Designing a minibinder against a pentapeptide repeat protein

The target is a pentapeptide repeat-containing protein from Nesterenkonia: MRPTEAPKLDAPKLRTPRLDQLEIGSAAELQRTGQGDHLILQDADLTGVDLSGGRLTECRLRSVTLAEADLSAASVAESHWERVSAPHLKAPRSTWRDVVIEASRFGVAELYDAGITGLVLRRCKLDLVNLRSAVLSDVLFENCTITELDISGARATRMKFSECTVETLEVGHARFKDVDLRGAQLSRIVGLSGLKGAVISEEQLVQLAPSLAEHLGLVLAG

Our starting binder has 64 residues: NKILEMKEEYYKAALKEFVRLATKLRKKGIPEEEIAKNPRYRDLLAALAYLMRKIKDVEKEIEQ

Structure prediction before any mutation:
Amino acid sequence: MRPTEAPKLDAPKLRTPRLDQLEIGSAAELQRTGQGDHLILQDADLTGVDLSGGRLTECRLRSVTLAEADLSAASVAESHWERVSAPHLKAPRSTWRDVVIEASRFGVAELYDAGITGLVLRRCKLDLVNLRSAVLSDVLFENCTITELDISGARATRMKFSECTVETLEVGHARFKDVDLRGAQLSRIVGLSGLKGAVISEEQLVQLAPSLAEHLGLVLAG
Amino acid sequence: NKILEMKEEYYKAALKEFVRLATKLRKKGIPEEEIAKNPRYRDLLAALAYLMRKIKDVEKEIEQ
Repeated sequence: MRPTEAPKLDAPKLRTPRLDQLEIGSAAELQRTGQGDHLILQDADLTGVDLSGGRLTECRLRSVTLAEADLSAASVAESHWERVSAPHLKAPRSTWRDVVIEASRFGVAELYDAGITGLVLRRCKLDLVNLRSAVLSDVLFENCTITELDISGARATRMKFSECTVETLEVGHARFKDVDLRGAQLSRIVGLSGLKGAVISEEQLVQLAPSLAEHLGLVLAG
Repeated sequence: NKILEMKEEYYKAALKEFVRLATKLRKKGIPEEEIAKNPRYRDLLAALAYLMRKIKDVEKEIEQ
């Protein structure tokens, strides 16, 4: 590919959830049922809530804590999360469809084996994101700060970053189609063999040169 | 090392949650063999293993 020719990429195909006719929900009801449909929960403490195998559909969460909540194998669909926080978001094997999460903070996001179709993360701070072996389609990270993003063994189709920092990106054995990394300031990439098919800029190539040299076993001399 | 401290704090928090779950299951009289099959128990153990691996990776980098 010539440096002056822009690659043709399919951008993420995103739907903004339409959240009308929302009923006021409660933490207590969610704890009892593991289900939420057409609910708004605001200023709610969902600490320790068991939502494993549960479902949140057409829900708005606003100023909510999910500390020690269990979202394993849960389904979150057509939902908007704003100012949601969890030191440890436990959502392995979860399903996410047409979800927007913004202005939120997660320490460790456990999303291994997750299925994601349509996800926007906007203005989020994420420390460790475990997306190992996940299947992702139509994902946008916008104005996010991520310390470590691990998508090793994942399959990603139409994924894009806009105005993000990602200190470490782990991609060993990943499979990419229409993955645009140009909007991510990357400091280090691990598992470079899995980077095949991702798009970077010439500026990023210069920034990643030490990682590429290390991967190739080059010895740098002054 | 600030990244190492961050990962260690997340590991400690996950361990505390894991011990609380294991204690709860034992108080219900659930046999150890069945506790080991509990999905939440297994997920927390997997999280601990993952975090420990990340901690060891940072420790190797510091030693180099």

The binder lays helices 1 and 3 across the target's strands and loops. There the target offers a hydrophobic patch, Val108 and Leu128, between two charged regions: one around Glu68, Asp70 and Lys90, the other around Arg132, Glu148, Asp150 and Glu170. Every structure and binding outcome here comes from computation, not experiment.

Q: Would swapping the starting design for the E17S variant improve predicted binding?

A: No, it is a setback. Glu17, on binder helix 1, forms a salt bridge with target Lys90 despite lying near the acidic Glu68. Serine hydrogen-bonds to Glu68 instead, which apparently does not repay the lost bridge.

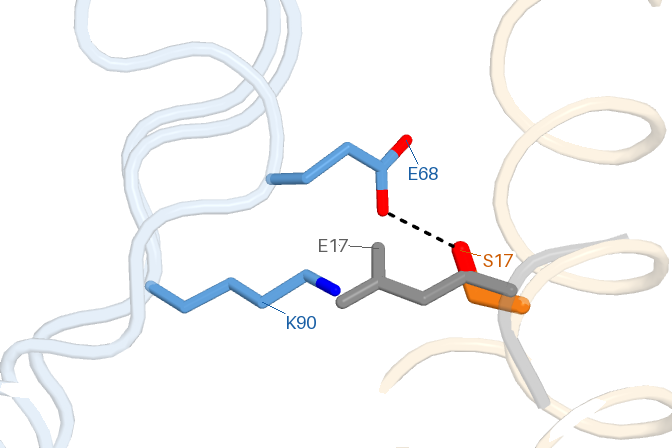
E17S, with the old side chain gray, the new one orange, and target Glu68 and Lys90 blue. The close-ups each come from a single predicted structure, whose polar contacts are dashed; the description keeps to bonds found in a majority of the models.

Q: Is the E61W variant a stronger or weaker binder than the running best?

A: Neither, it is predicted to be about on par. Glu61, on binder helix 3, pairs with target Arg188, while tryptophan finds no lasting contact. That salt bridge seems to contribute little, and the starting design stays.

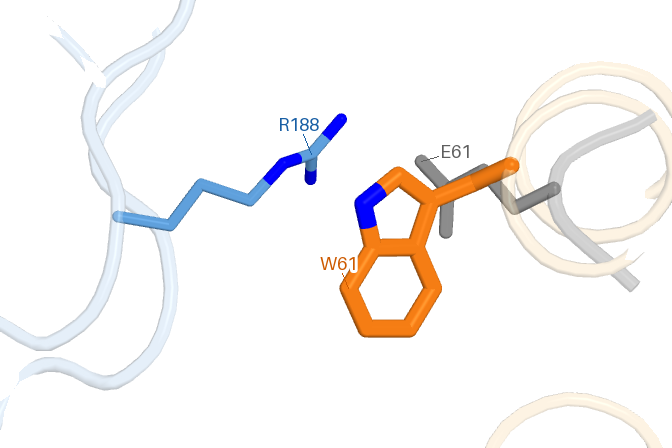
E61W beside target Arg188.

Q: Briefly, what does Y50W do for binding?

A: It improves predicted binding, and we carry it forward. On helix 3, Tyr50 rests against target Asn130 and Arg132 and hydrogen-bonds to Asp150. Tryptophan keeps that bond and lies over Leu128, Val129 and Asn130, so its larger ring probably buries more surface while still satisfying the aspartate.

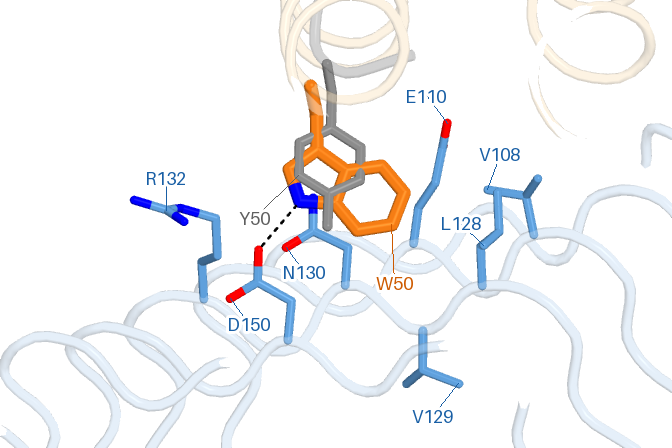
Y50W among target Leu128, Val129, Asn130, Arg132 and Asp150.

Q: How does E17K with E61W fare against the running best?

A: It is predicted to fare worse. Lys17 hydrogen-bonds to target His88 but gives up the Lys90 bridge, and Trp61 again finds no partner. Since E61W alone was neutral earlier, the charge reversal is the likelier cause.

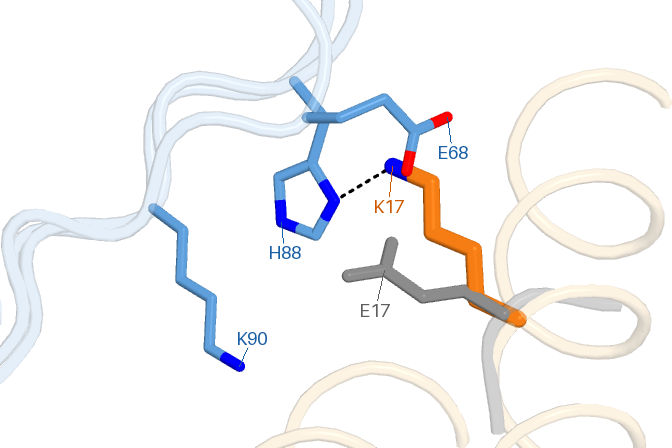
E17K near target Glu68, His88 and Lys90.

Q: Would adopting E17F and R40H improve our design?

A: No, the prediction is a setback. Phe17 leans on target Glu68 and cannot pair with Lys90. On helix 3, His40 offers target Asp70 a hydrogen bond where arginine made a salt bridge. Either loss could be responsible.

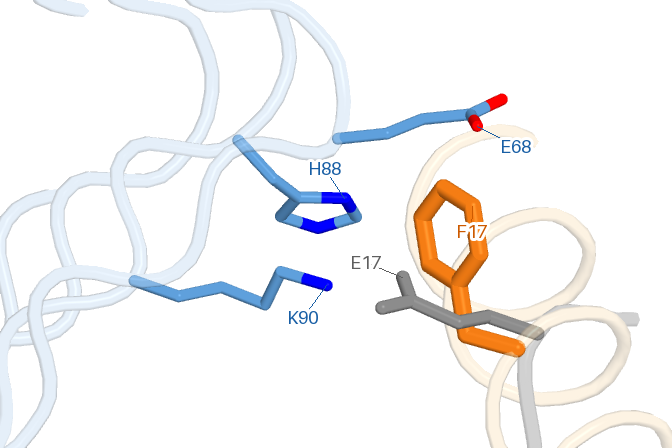
E17F near target Glu68, His88 and Lys90.

Q: Does Y10H make a stronger or weaker binder?

A: Stronger, as computed, so it joins Y50W in the running best. On helix 1, both rings sit against target Gly107, Val108 and Asp127 and hydrogen-bond to Asp127. These unchanged contacts do not explain the gain.

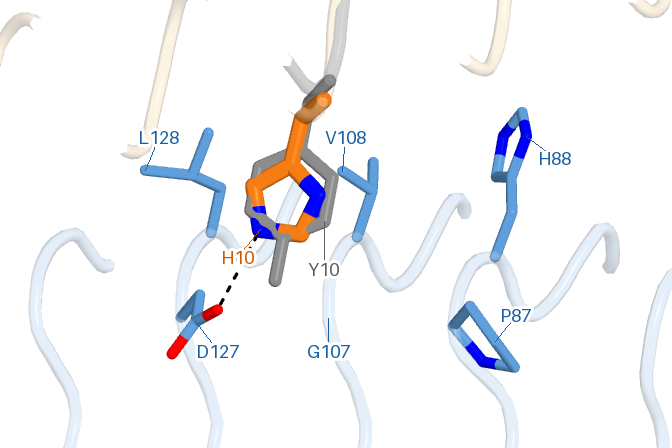
Y10H against target Gly107, Val108 and Asp127.

Q: In brief, how do E17L and R20Y together affect binding?

A: They severely impair predicted binding. These helix 1 mutations remove the charges that pair binder Glu17 with target Lys90 and binder Arg20 with target Glu68. The variant cannot be placed reliably, so its contacts are unknown, but losing both pairs may unmoor this end of the helix.

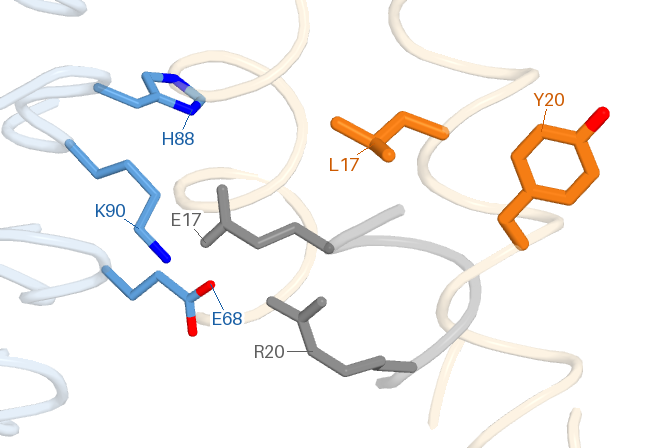
E17L and R20Y laid onto the earlier design's pose, with target Glu68, His88 and Lys90.

Q: Could you describe how R53E with D57R fares?

A: It is predicted to fare better, and both mutations are kept. On helix 3, Arg53 bridges to target Asp150 and Glu170 but sits near the positive Arg132, while binder Asp57 faces the negative Glu170. After the swap, Glu53 pairs with Arg132, though Glu170 remains close, and Arg57 bridges to target Glu148 and Glu170 and touches Val190. Better charge matching is a plausible reason, but this round cannot divide the credit.

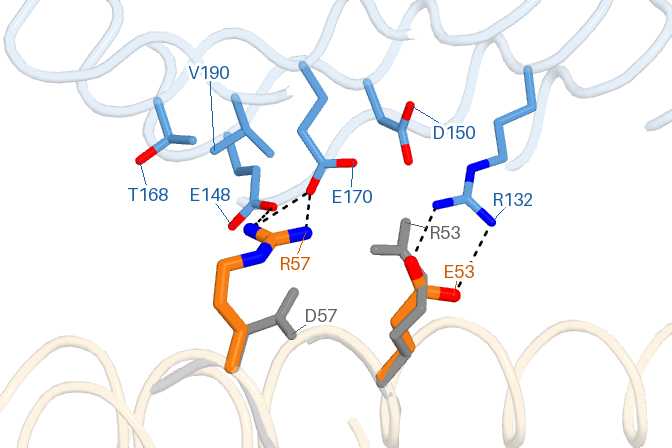
R53E and D57R with target Arg132, Glu148, Asp150, Glu170 and Val190.

Q: Would trading the running best for the L51I variant help?

A: No, it is a lateral change in predicted binding. Leu51, on helix 3, only grazes target Val108 and Leu128. Isoleucine meets them more fully, with no evident benefit, so leucine stays.

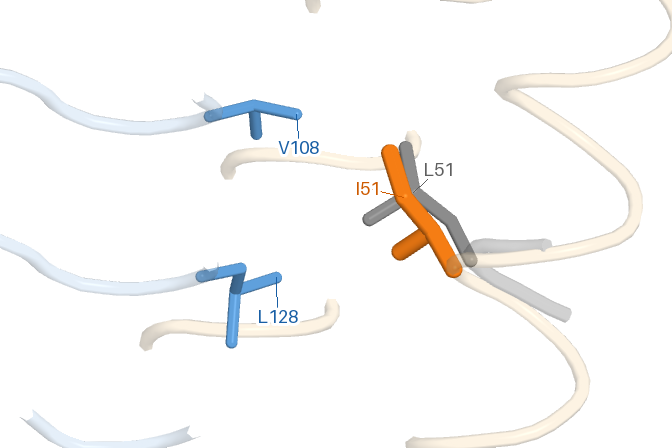
L51I facing target Val108 and Leu128.

Q: Is the binder stronger or weaker with M6R and K7M?

A: Neither, it is modelled as about equal. On helix 1, Met6 lies against target Asp127, Leu128 and Thr147; arginine instead bridges to Asp127 and hydrogen-bonds to Thr147. Met7 keeps lysine's contact with Leu128 but loses its bridge to target Glu148. We keep neither mutation.

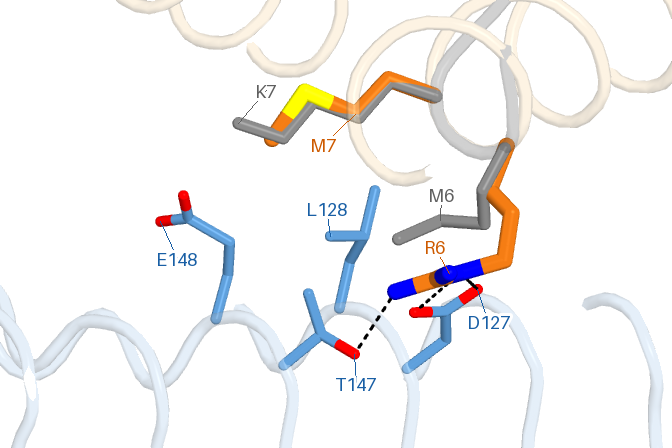
M6R and K7M with target Asp127, Leu128, Thr147 and Glu148.

Q: Briefly, then, K7M alone?

A: It has no appreciable predicted effect. Methionine still covers target Leu128, so the bridge from binder Lys7 to Glu148 looks dispensable. This also suggests that M6R does little in the previous round.

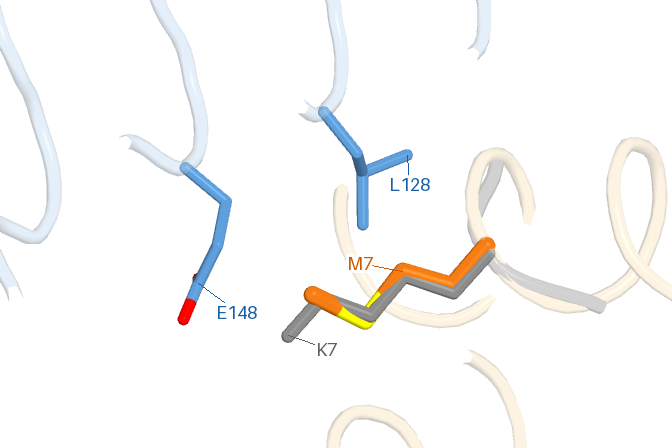
K7M beside target Leu128 and Glu148.

Q: How does M6R with W50F compare with the running best?

A: It is expected to fare worse. Arg6 bridges to target Asp127 but approaches the positive Lys125. Phe50 retains much of tryptophan's packing, yet loses target Val129 and cannot hydrogen-bond to Asp150. The earlier tolerance of M6R points toward W50F, without isolating it.

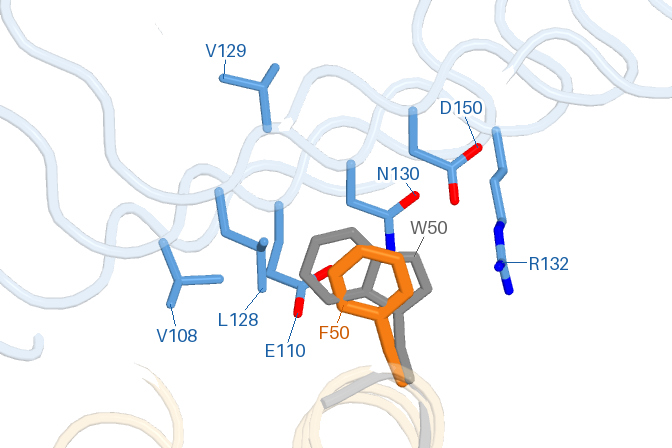
W50F among target Leu128, Val129, Asn130, Arg132 and Asp150.

Q: Would switching to E53Q and R57Y be an improvement?

A: No, it is a predicted setback. Gln53 trades the salt bridge with target Arg132 for a hydrogen bond. Tyr57 rests on target Arg188 and Val190 but forfeits the bridges to Glu148 and Glu170. This region seems to reward charged partners.

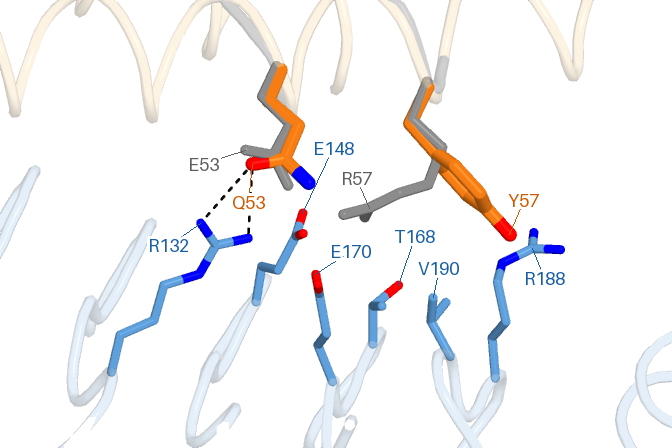
E53Q and R57Y with target Arg132, Glu148, Glu170, Arg188 and Val190.

Q: Is the A49G variant stronger or weaker?

A: Neither, by prediction. This helix 3 position makes no lasting target contact with either residue, and glycine's tendency to loosen helices brings no evident penalty.

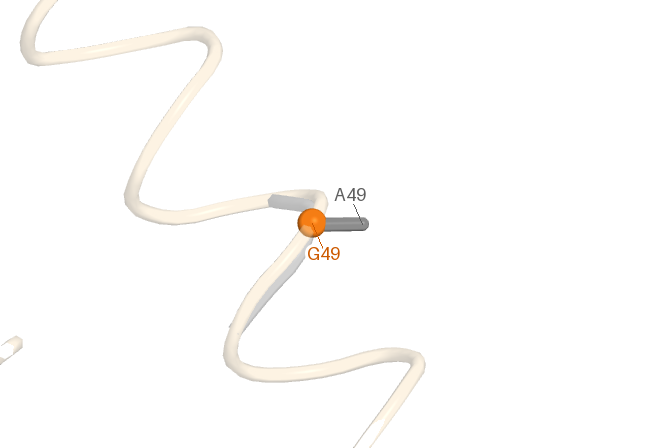
A49G, with no target residue near enough to draw.

Q: In short, what does P39Q do?

A: It leaves predicted binding about the same. Pro39, at the start of helix 3, has no regular partner. Glutamine reaches target Arg93, but that contact seems to add little.

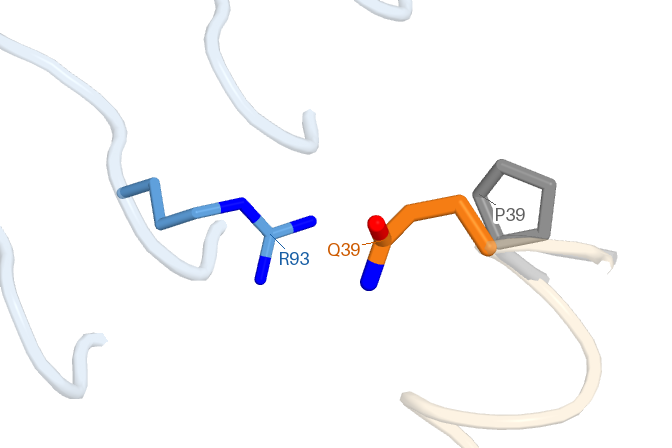
P39Q beside target Arg93.

Q: How does N38D with E61W fare?

A: About equally, as computed. Binder position 38, in a loop, holds no target contact before or after. Trp61 now settles against target Arg188 and Val190 in place of the salt bridge, to no clear advantage.

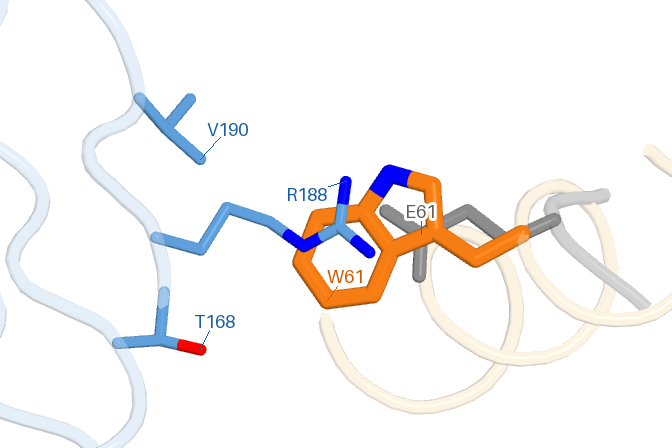
E61W near target Thr168, Arg188 and Val190.

Q: Would replacing the running best with the L51S variant improve matters?

A: No, it is a large predicted setback. Serine loses leucine's light touch on target Val108 and Leu128. Elsewhere, binder His10 loses its contact with Gly107 and its hydrogen bond to Asp127, and binder Ile3 leaves target Glu167. Since isoleucine is tolerated, hydrophobic bulk here may help hold helix 1 in position.

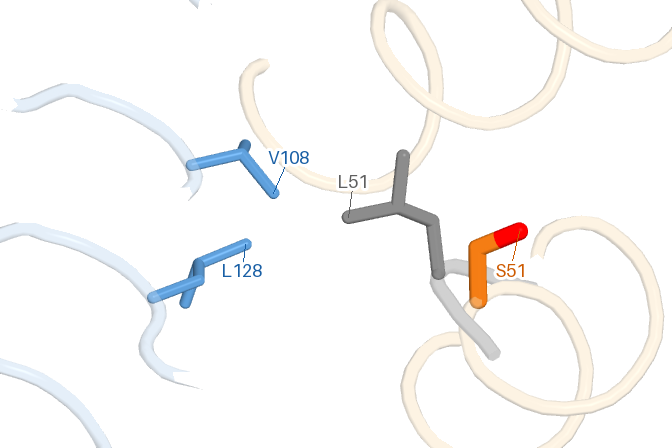
L51S facing target Val108 and Leu128.

The best design overall carries Y10H, Y50W, R53E and D57R, and is predicted to bind far better than the start, with a confidently modelled interface: NKILEMKEEHYKAALKEFVRLATKLRKKGIPEEEIAKNPRYRDLLAALAWLMEKIKRVEKEIEQ

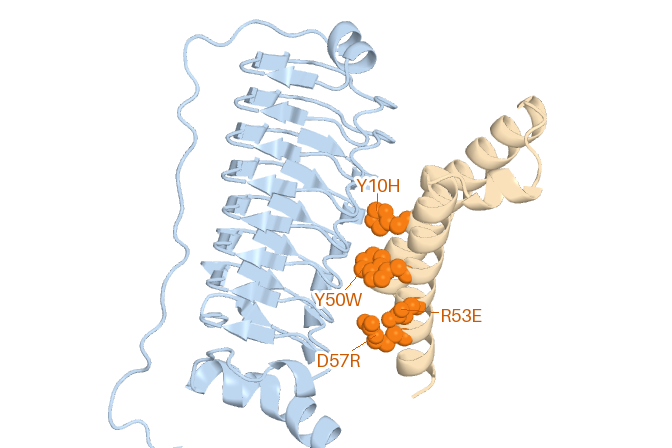
The final complex, with the target pale blue, the binder pale orange and the changed side chains as orange spheres.

So what does this target want? At the center, the predictions favor a broad ring that donates a hydrogen bond at binder position 50, histidine over tyrosine at 10, and leucine or isoleucine at 51. On the flanks they favor complementary charges: binder Glu17, Arg20 and Arg40 facing target Lys90, Glu68 and Asp70, and binder Glu53 and Arg57 facing target Arg132 and the Glu148 and Glu170 pair. Of these charged positions, only 17 is tested alone.

Binder positions 7, 38, 39, 49 and 61 tolerate the mutations tried. The predictions advise against a small polar residue at 51, against trading those flanking salt bridges for neutral contacts, and probably against a ring at 50 that cannot hydrogen-bond.